# Reading an antibody interface on a bacterial glycosyltransferase

The target is a glycosyltransferase from Segatella copri, possibly just one domain of the enzyme. The binding site lies mainly along its β-strands and neighbouring loops, where aromatic and aliphatic side chains mix with charged ones.

Target sequence: MEKKKEEVTELTDYKWFCFNGEPFMMYVSHDNAEHATTDFFDMNYNRLPLRMKDPNSDNPPAKPKEFEEMREYAKVLSRHIPFLRVDFYVISHKVYFGELTFFHNAGFCKVKPDKWNIKLGKLVKL

Starting antibody Fv: VH: EVQLQQSGPELVKPGASVKISCKASGYTFDNYKMNWVKQSHGKNLEWIGLIYFLIGFARYNQKFKGKATLTVDKSSRTAYMELLSLTSEDSAVYYCARPSNLLTFLSVWGAGTTVTVSS VL: DIQMTQTTSSLSASLGDRVTISCRASQDIMGQLHWYQQKPDGTVNLLIFYASTLQSGVPSRFSGSGSGTDYSLTISNLEQEDIATYFCQQKLDRVPTFGGGTKLEIK

This is the structural model for those sequences.
Amino acid sequence: MEKKKEEVTELTDYKWFCFNGEPFMMYVSHDNAEHATTDFFDMNYNRLPLRMKDPNSDNPPAKPKEFEEMREYAKVLSRHIPFLRVDFYVISHKVYFGELTFFHNAGFCKVKPDKWNIKLGKLVKL
Amino acid sequence: EVQLQQSGPELVKPGASVKISCKASGYTFDNYKMNWVKQSHGKNLEWIGLIYFLIGFARYNQKFKGKATLTVDKSSRTAYMELLSLTSEDSAVYYCARPSNLLTFLSVWGAGTTVTVSS
Amino acid sequence: DIQMTQTTSSLSASLGDRVTISCRASQDIMGQLHWYQQKPDGTVNLLIFYASTLQSGVPSRFSGSGSGTDYSLTISNLEQEDIATYFCQQKLDRVPTFGGGTKLEIK
């Protein structure tokens, strides 16, 4: 198969869970076929003891240089929105918007252990 | 508003390959994900995959890995899908679709490209 | 993958009627549910996103509701142009999936 442009062989998505202008955690996944992993980080880049369907990585990714830049964008984009996920990707040290996902008050991503589902629910105000 | 113009119908032989196109026209931004959807027998819609238009990185439904290859040409604002090793099961209408903004839903659809694999 | 079920594959109604089309997810999809209309000529239009928000340009006789696993699309005051097949779609996670469609006919 011939490629017609620059090759990008791997792409990391940075998914920021935000509550009314307050980024709370960032979720990182390697979307690579059958061995996908996910890791959650707090705003100090400490890995949180929680997971979704995919296992946590044995070698979690290093803090991206663009972490604080993405955080500031996520703060602005989530103002006055009770629960928003802001997705970014980074190519050659440039931050790109991926997509926005609105969550209504009744639903959250199911995570383990269950105490995190309760904690996340308390962050949704109004 | 952006519009998507898909290439015309294709009649192809079993075992061959086909490459269909989806060109964006009108005012829009280029940082979006182009999605491809298969409709079999005028009924079932199946998501094939998407491609980050700005960088050419594709993600696939596992069912279509090895069948479909997604590419882009930024200069012509065109996305492509190539279907390989065609069989009668690949006869379908193929849609490209994208959001008109950064949200996840598919607000803009092409008119579809009919692919018929002759037996 | 999340399975989306539209149990009614076809529906027949009269002009002016109010019809409701159901869609059920195999798991909680958190309102990440979108409705599409496919006209007989194959044209696909987005009607509703996030379960209940109307896409720009869509007539107000269309509405959506639901949460969790159960969602519905309602068409009030049915018009001839509403002859179409209606698909729900979830996009909560990696693989978006569609319901099997509900074909609406005017009798």

Every structure and outcome here is computed; none comes from measurement. Antibody residues are marked HC (heavy chain) or LC (light chain), and unmarked residues belong to the target. Numbering runs sequentially along each chain. Each trial alters the incumbent, the best design so far.

## HC I55W, HC L102W and LC K91E

HC Ile55 rests against Leu11, Tyr89 and Ile91. HC Leu102 touches Phe97 and makes a backbone hydrogen bond with Leu100, while LC Lys91 forms a salt bridge with Glu99. If the incumbent acquires all three changes, which way does binding move?

Steeply downward, the prediction says, and no reliable binding arrangement emerges. The tryptophans may crowd the interface, and the glutamate may repel Glu99, but their effects cannot be separated.

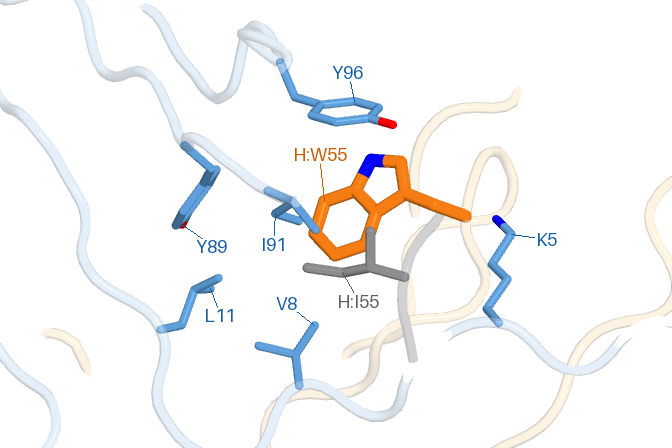
HC I55W near Leu11, Tyr89 and Ile91, with the old side chain gray, the new one orange and target residues blue. These views use one predicted model apiece and draw its polar contacts as dashes; the text counts only contacts that most of the models share.

## HC F57Y

HC Phe57, in CDR-H2, lies along Val8, Thr9, Glu10 and Leu11. Would a tyrosine here be preferred for engaging the target?

No; neither is predicted to bind better, so phenylalanine stays. Tyrosine keeps these contacts except Thr9. The shared ring probably does the work, with the hydroxyl adding little.

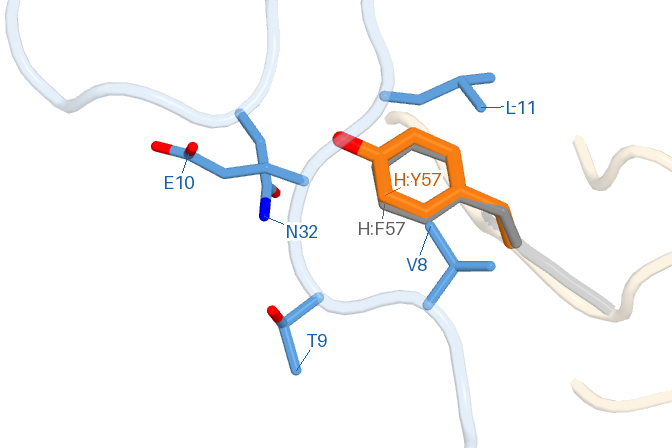
HC F57Y beside Val8, Thr9, Glu10 and Leu11.

## HC F29S, HC L54E and HC L103M

HC Phe29 has no lasting target contact, HC Leu54 leans on Tyr96, and HC Leu103 touches Leu100 and Phe102. Do these changes reduce affinity?

No, predicted affinity seems steady, and the incumbent stands. The serine stays clear of the target, the glutamate still meets Tyr96, and the methionine keeps Phe102 but loses Leu100. These positions appear tolerant, although opposing effects could cancel.

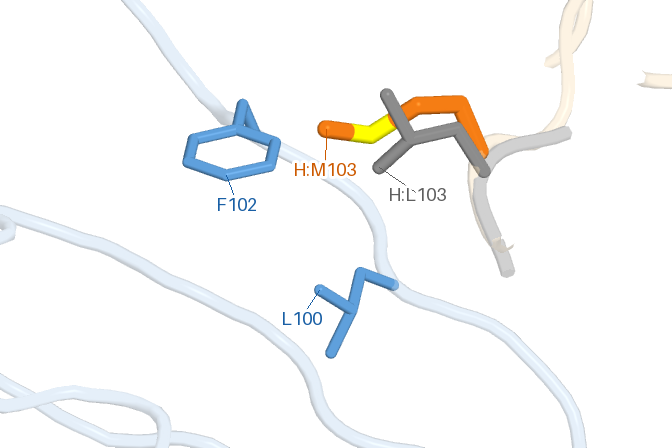
HC L103M with Leu100 and Phe102.

## HC L54W

HC Leu54 sits against Tyr96. Suppose it becomes tryptophan: where does binding go?

Downward, in the prediction, so leucine stays. Tryptophan only grazes Tyr96, and HC Tyr52 loses its hydrogen bond to Asp13, though LC Asp28 gains a salt bridge with Lys110. Since glutamate seemed acceptable here, the likely trouble is bulk that unsettles CDR-H2.

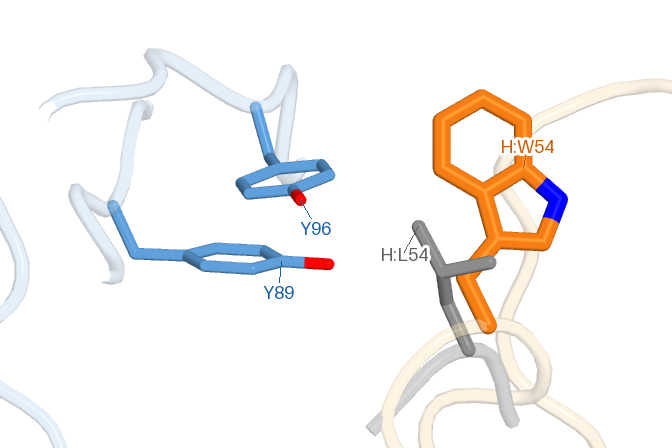
HC L54W near Tyr89 and Tyr96.

## LC L92I

LC Leu92, in CDR-L3, just brushes Phe103. Would the isoleucine variant be preferred over the incumbent?

No; the two are expected to bind about equally, and leucine is retained. Isoleucine brushes Phe108 instead. Exchanging one glancing hydrophobic contact for another probably matters little.

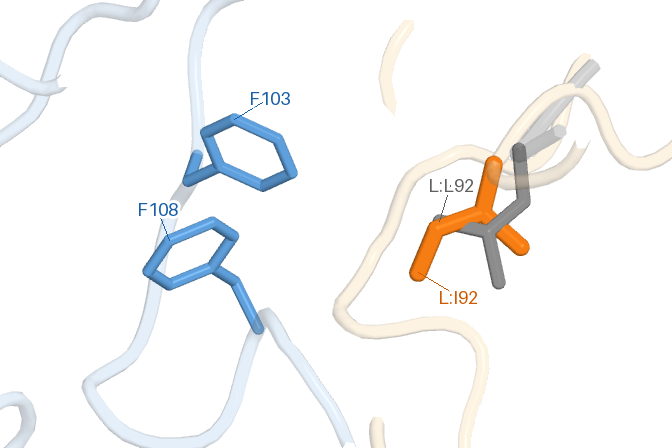
LC L92I near Phe103 and Phe108.

## HC I55D

HC Ile55 occupies the hydrophobic patch of Leu11, Tyr89 and Ile91. Does aspartate here reduce affinity?

Yes, predicted affinity falls sharply, and the change is discarded. The model finds no dependable way to seat this variant. Burying a carboxylate among nonpolar groups would strip away its water without supplying a charged partner, a plausible cause.

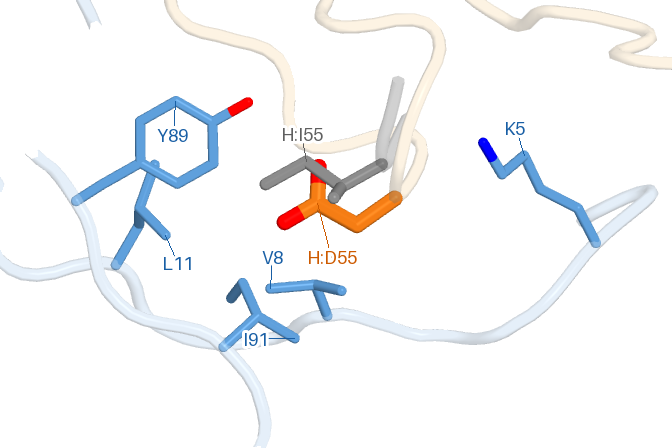
HC I55D, laid onto the earlier design's pose, with Leu11, Tyr89 and Ile91.

## HC I55V

Again the residue is HC Ile55, against Leu11, Tyr89 and Ile91. If it becomes valine, which direction does binding take?

Upward, as predicted, and this variant becomes the incumbent. Valine keeps Tyr89 and Ile91 and gives up Leu11. The contacts alone do not explain the gain, but a shorter branched side chain may fit more comfortably while remaining nonpolar.

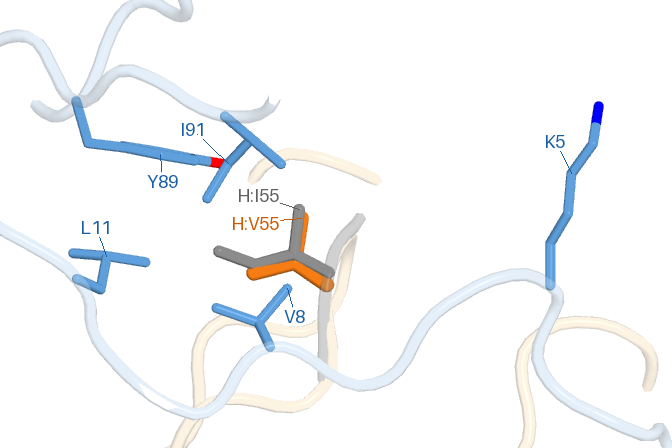
HC I55V with Leu11, Tyr89 and Ile91.

## HC Y52I, HC L102Y and LC Q32R

HC Tyr52 touches Leu11 and Tyr89 and hydrogen-bonds to Asp13. HC Leu102 meets Phe97 and bonds to the Leu100 backbone; LC Gln32 lies against Phe103. Would this variant be preferred?

No, the incumbent is predicted to bind better and remains. The antibody shifts. The isoleucine keeps only Tyr89, the tyrosine keeps Phe97 without the backbone bond, and the arginine, still on Phe103, approaches Arg85. HC Lys33 also replaces HC Asn31 as Tyr89's hydrogen-bond partner. Lost bonds and charge repulsion could both contribute, but no change is isolated.

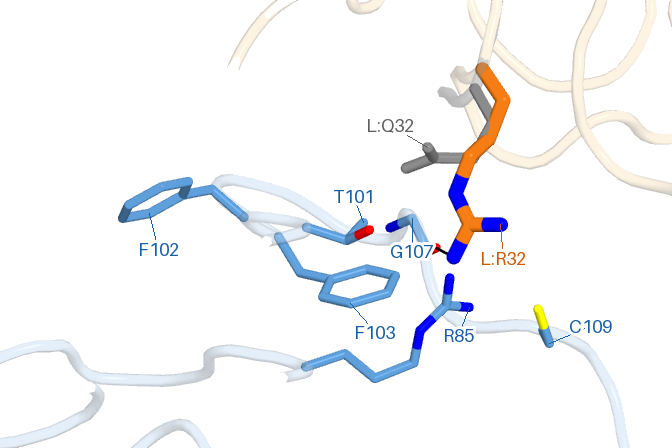
LC Q32R near Arg85, Phe102 and Phe103.

## LC Y50E

LC Tyr50, in CDR-L2, touches Phe102 and His104 and hydrogen-bonds to the Phe102 backbone. Does glutamate here reduce affinity?

No, predicted affinity increases, making this the new incumbent. Glutamate leaves Phe102 but lies against His104 and hydrogen-bonds to it. Elsewhere, LC Met30 reaches Phe83, LC Gln32 reaches Thr101, and LC Asp93 pairs with Lys15. A carboxylate suits histidine, and the smaller side chain may let the light chain settle closer.

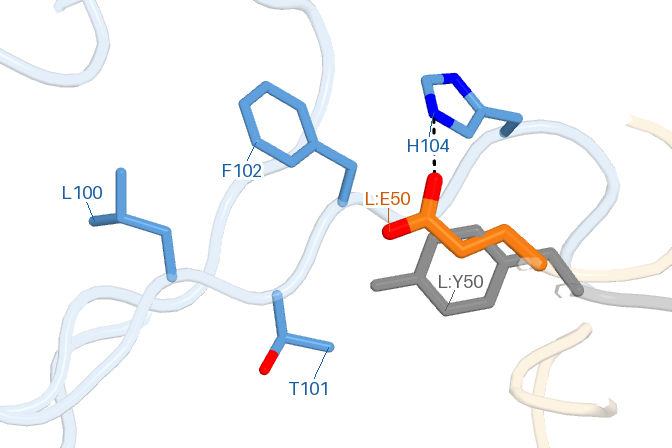
LC Y50E beside Phe102 and His104.

## HC L102R

HC Leu102, in CDR-H3, contacts Phe97 and shares a backbone hydrogen bond with Leu100. With arginine in its place, which way would binding move?

Downward, according to the model, so leucine is kept. Both interactions survive, leaving the decline unexplained by contacts. Perhaps a long, charged side chain is costly to confine beside Phe97.

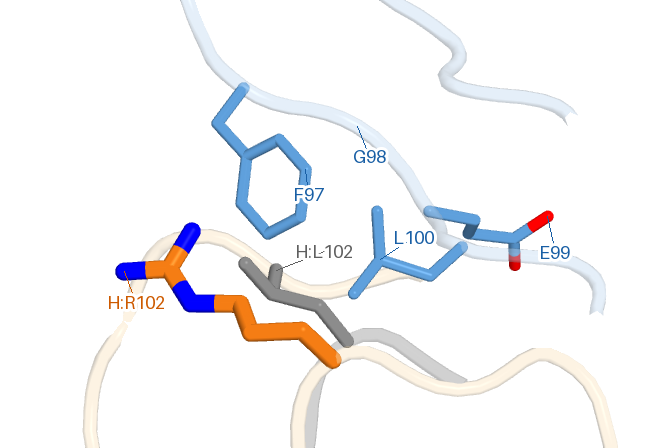
HC L102R alongside Phe97, Glu99 and Leu100.

## HC T104P, LC M30F and LC R94D

HC Thr104 rests on Glu99. LC Met30 touches Phe83, Phe103, Gly107, Phe108 and Cys109, and LC Arg94 touches Ser29 and forms a salt bridge with Asp54. Would this variant be preferred?

Yes, it is predicted to bind better, and all three changes enter the incumbent. The proline stays on Glu99, the phenylalanine meets Phe103, Lys122 and Leu123, and the aspartate pairs with Lys15. LC Asp1 gains a salt bridge to Lys53 and LC Leu92 settles on Phe103, while HC Leu103 loses Leu100. Loop stiffening, aromatic packing and charge pairing may each help; none can be credited alone.

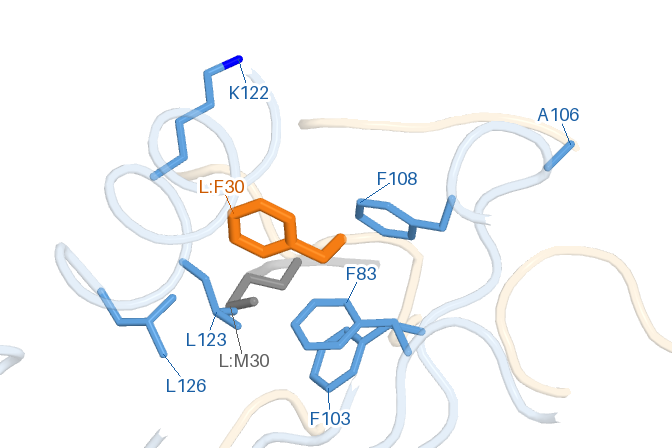
LC M30F among Phe103, Phe108, Lys122 and Leu123.

## LC F30R

LC Phe30, in CDR-L1, nestles against Phe103 and the helical residues Lys122 and Leu123. Does arginine here reduce affinity?

Yes, the predicted drop is large, and phenylalanine stays. Arginine turns toward Gly107, Cys109 and Lys110, the antibody shifts, and HC Arg59 replaces HC Lys65 as Asp31's partner. This hydrophobic area, flanked by lysines, probably accommodates methionine or phenylalanine far more readily than a positive charge.

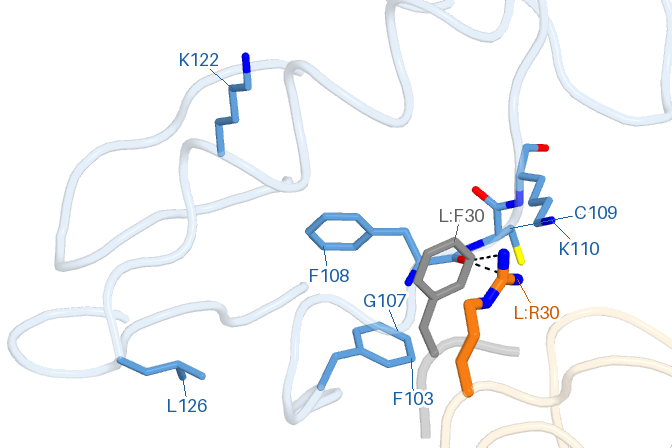
LC F30R with Phe103, Cys109, Lys110 and Lys122.

## HC P104H

HC Pro104, in CDR-H3, sits against Glu99. If the incumbent takes histidine here, where does binding head?

Far downward, the model predicts, so proline remains. Histidine touches Glu99 and Thr101, but the salt bridges from HC Lys65 to Asp31 and LC Asp1 to Lys53 disappear. Threonine and proline are both compact, which suggests that the larger ring disturbs the fit well beyond its own neighbourhood.

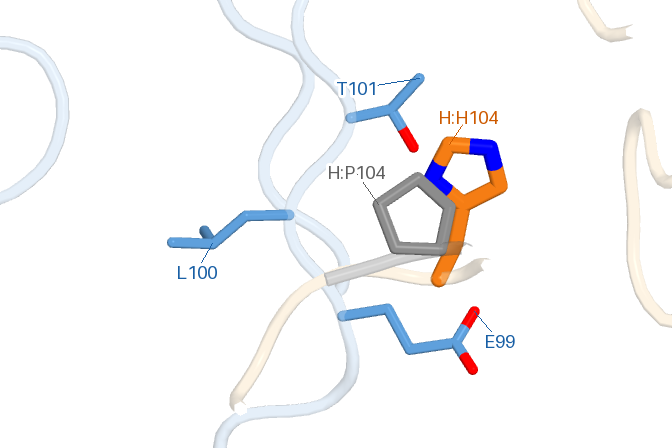
HC P104H near Glu99, Leu100 and Thr101.

## HC S100Y, LC Q32N and LC E50Y

HC Ser100 makes no persistent target contact. LC Gln32 touches Thr101 and Phe103 and hydrogen-bonds to the Phe102 backbone, while LC Glu50 bonds to His104. Would this variant be preferred?

No, the incumbent is expected to bind much better and stays. HC Tyr100 finds no steady partner, LC Asn32 keeps only the backbone bond, and LC Tyr50 trades His104 for Phe102. The salt bridges to Asp31 and Lys53 also vanish. Undoing LC Y50E probably contributes, given its earlier effect alone, but may not explain the whole fall.

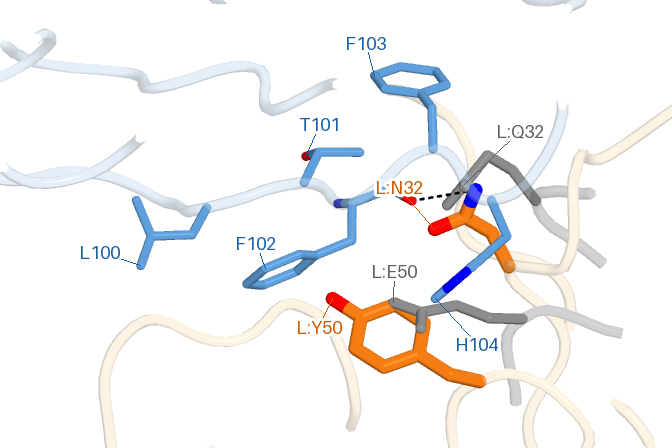
LC E50Y and LC Q32N with Thr101, Phe102, Phe103 and His104.

## What this target wants from a binder

The best design overall carries HC I55V, HC T104P, LC M30F, LC Y50E and LC R94D. It is predicted to bind far better than the start, with a confidently modelled interface.

Final sequence: VH: EVQLQQSGPELVKPGASVKISCKASGYTFDNYKMNWVKQSHGKNLEWIGLIYFLVGFARYNQKFKGKATLTVDKSSRTAYMELLSLTSEDSAVYYCARPSNLLPFLSVWGAGTTVTVSS VL: DIQMTQTTSSLSASLGDRVTISCRASQDIFGQLHWYQQKPDGTVNLLIFEASTLQSGVPSRFSGSGSGTDYSLTISNLEQEDIATYFCQQKLDDVPTFGGGTKLEIK

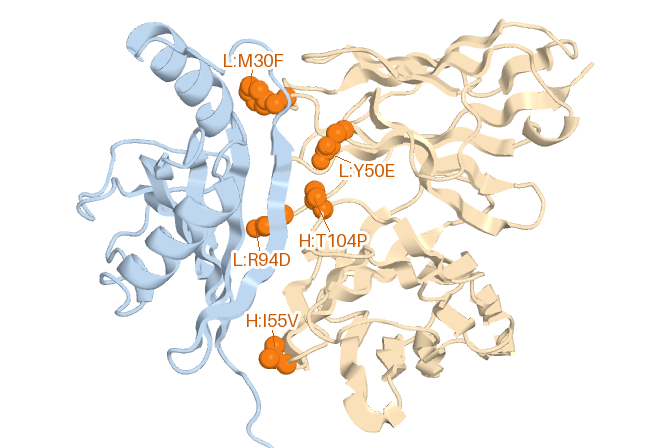
The whole final complex, with the target pale blue, the binder pale orange and side chains that differ from the start as orange spheres.

In CDR-H2, the predictions favor a small hydrophobic residue at HC 55 beside Ile91 and an aromatic ring at HC 57 along Val8 to Leu11. HC Tyr52 and HC Arg59 engage Asp13. In CDR-H3, they favor leucine at HC 102 against Phe97 and a compact residue at HC 104 against Glu99, which HC Lys33 and LC Lys91 hold through salt bridges.

On the light chain, they favor a hydrophobic residue at LC 30 against Phe103 and glutamate at LC 50 for His104. The best design also keeps LC Gln32 on the Phe102 backbone and presents aspartates at LC 93 and LC 94 to Lys15, though these are not tested singly.

The predictions disfavor aspartate at HC 55, arginine at HC 102 or LC 30, and bulky rings at HC 54 or HC 104. Throughout, matching a side chain's size and charge to its surroundings appears to matter more than adding contacts.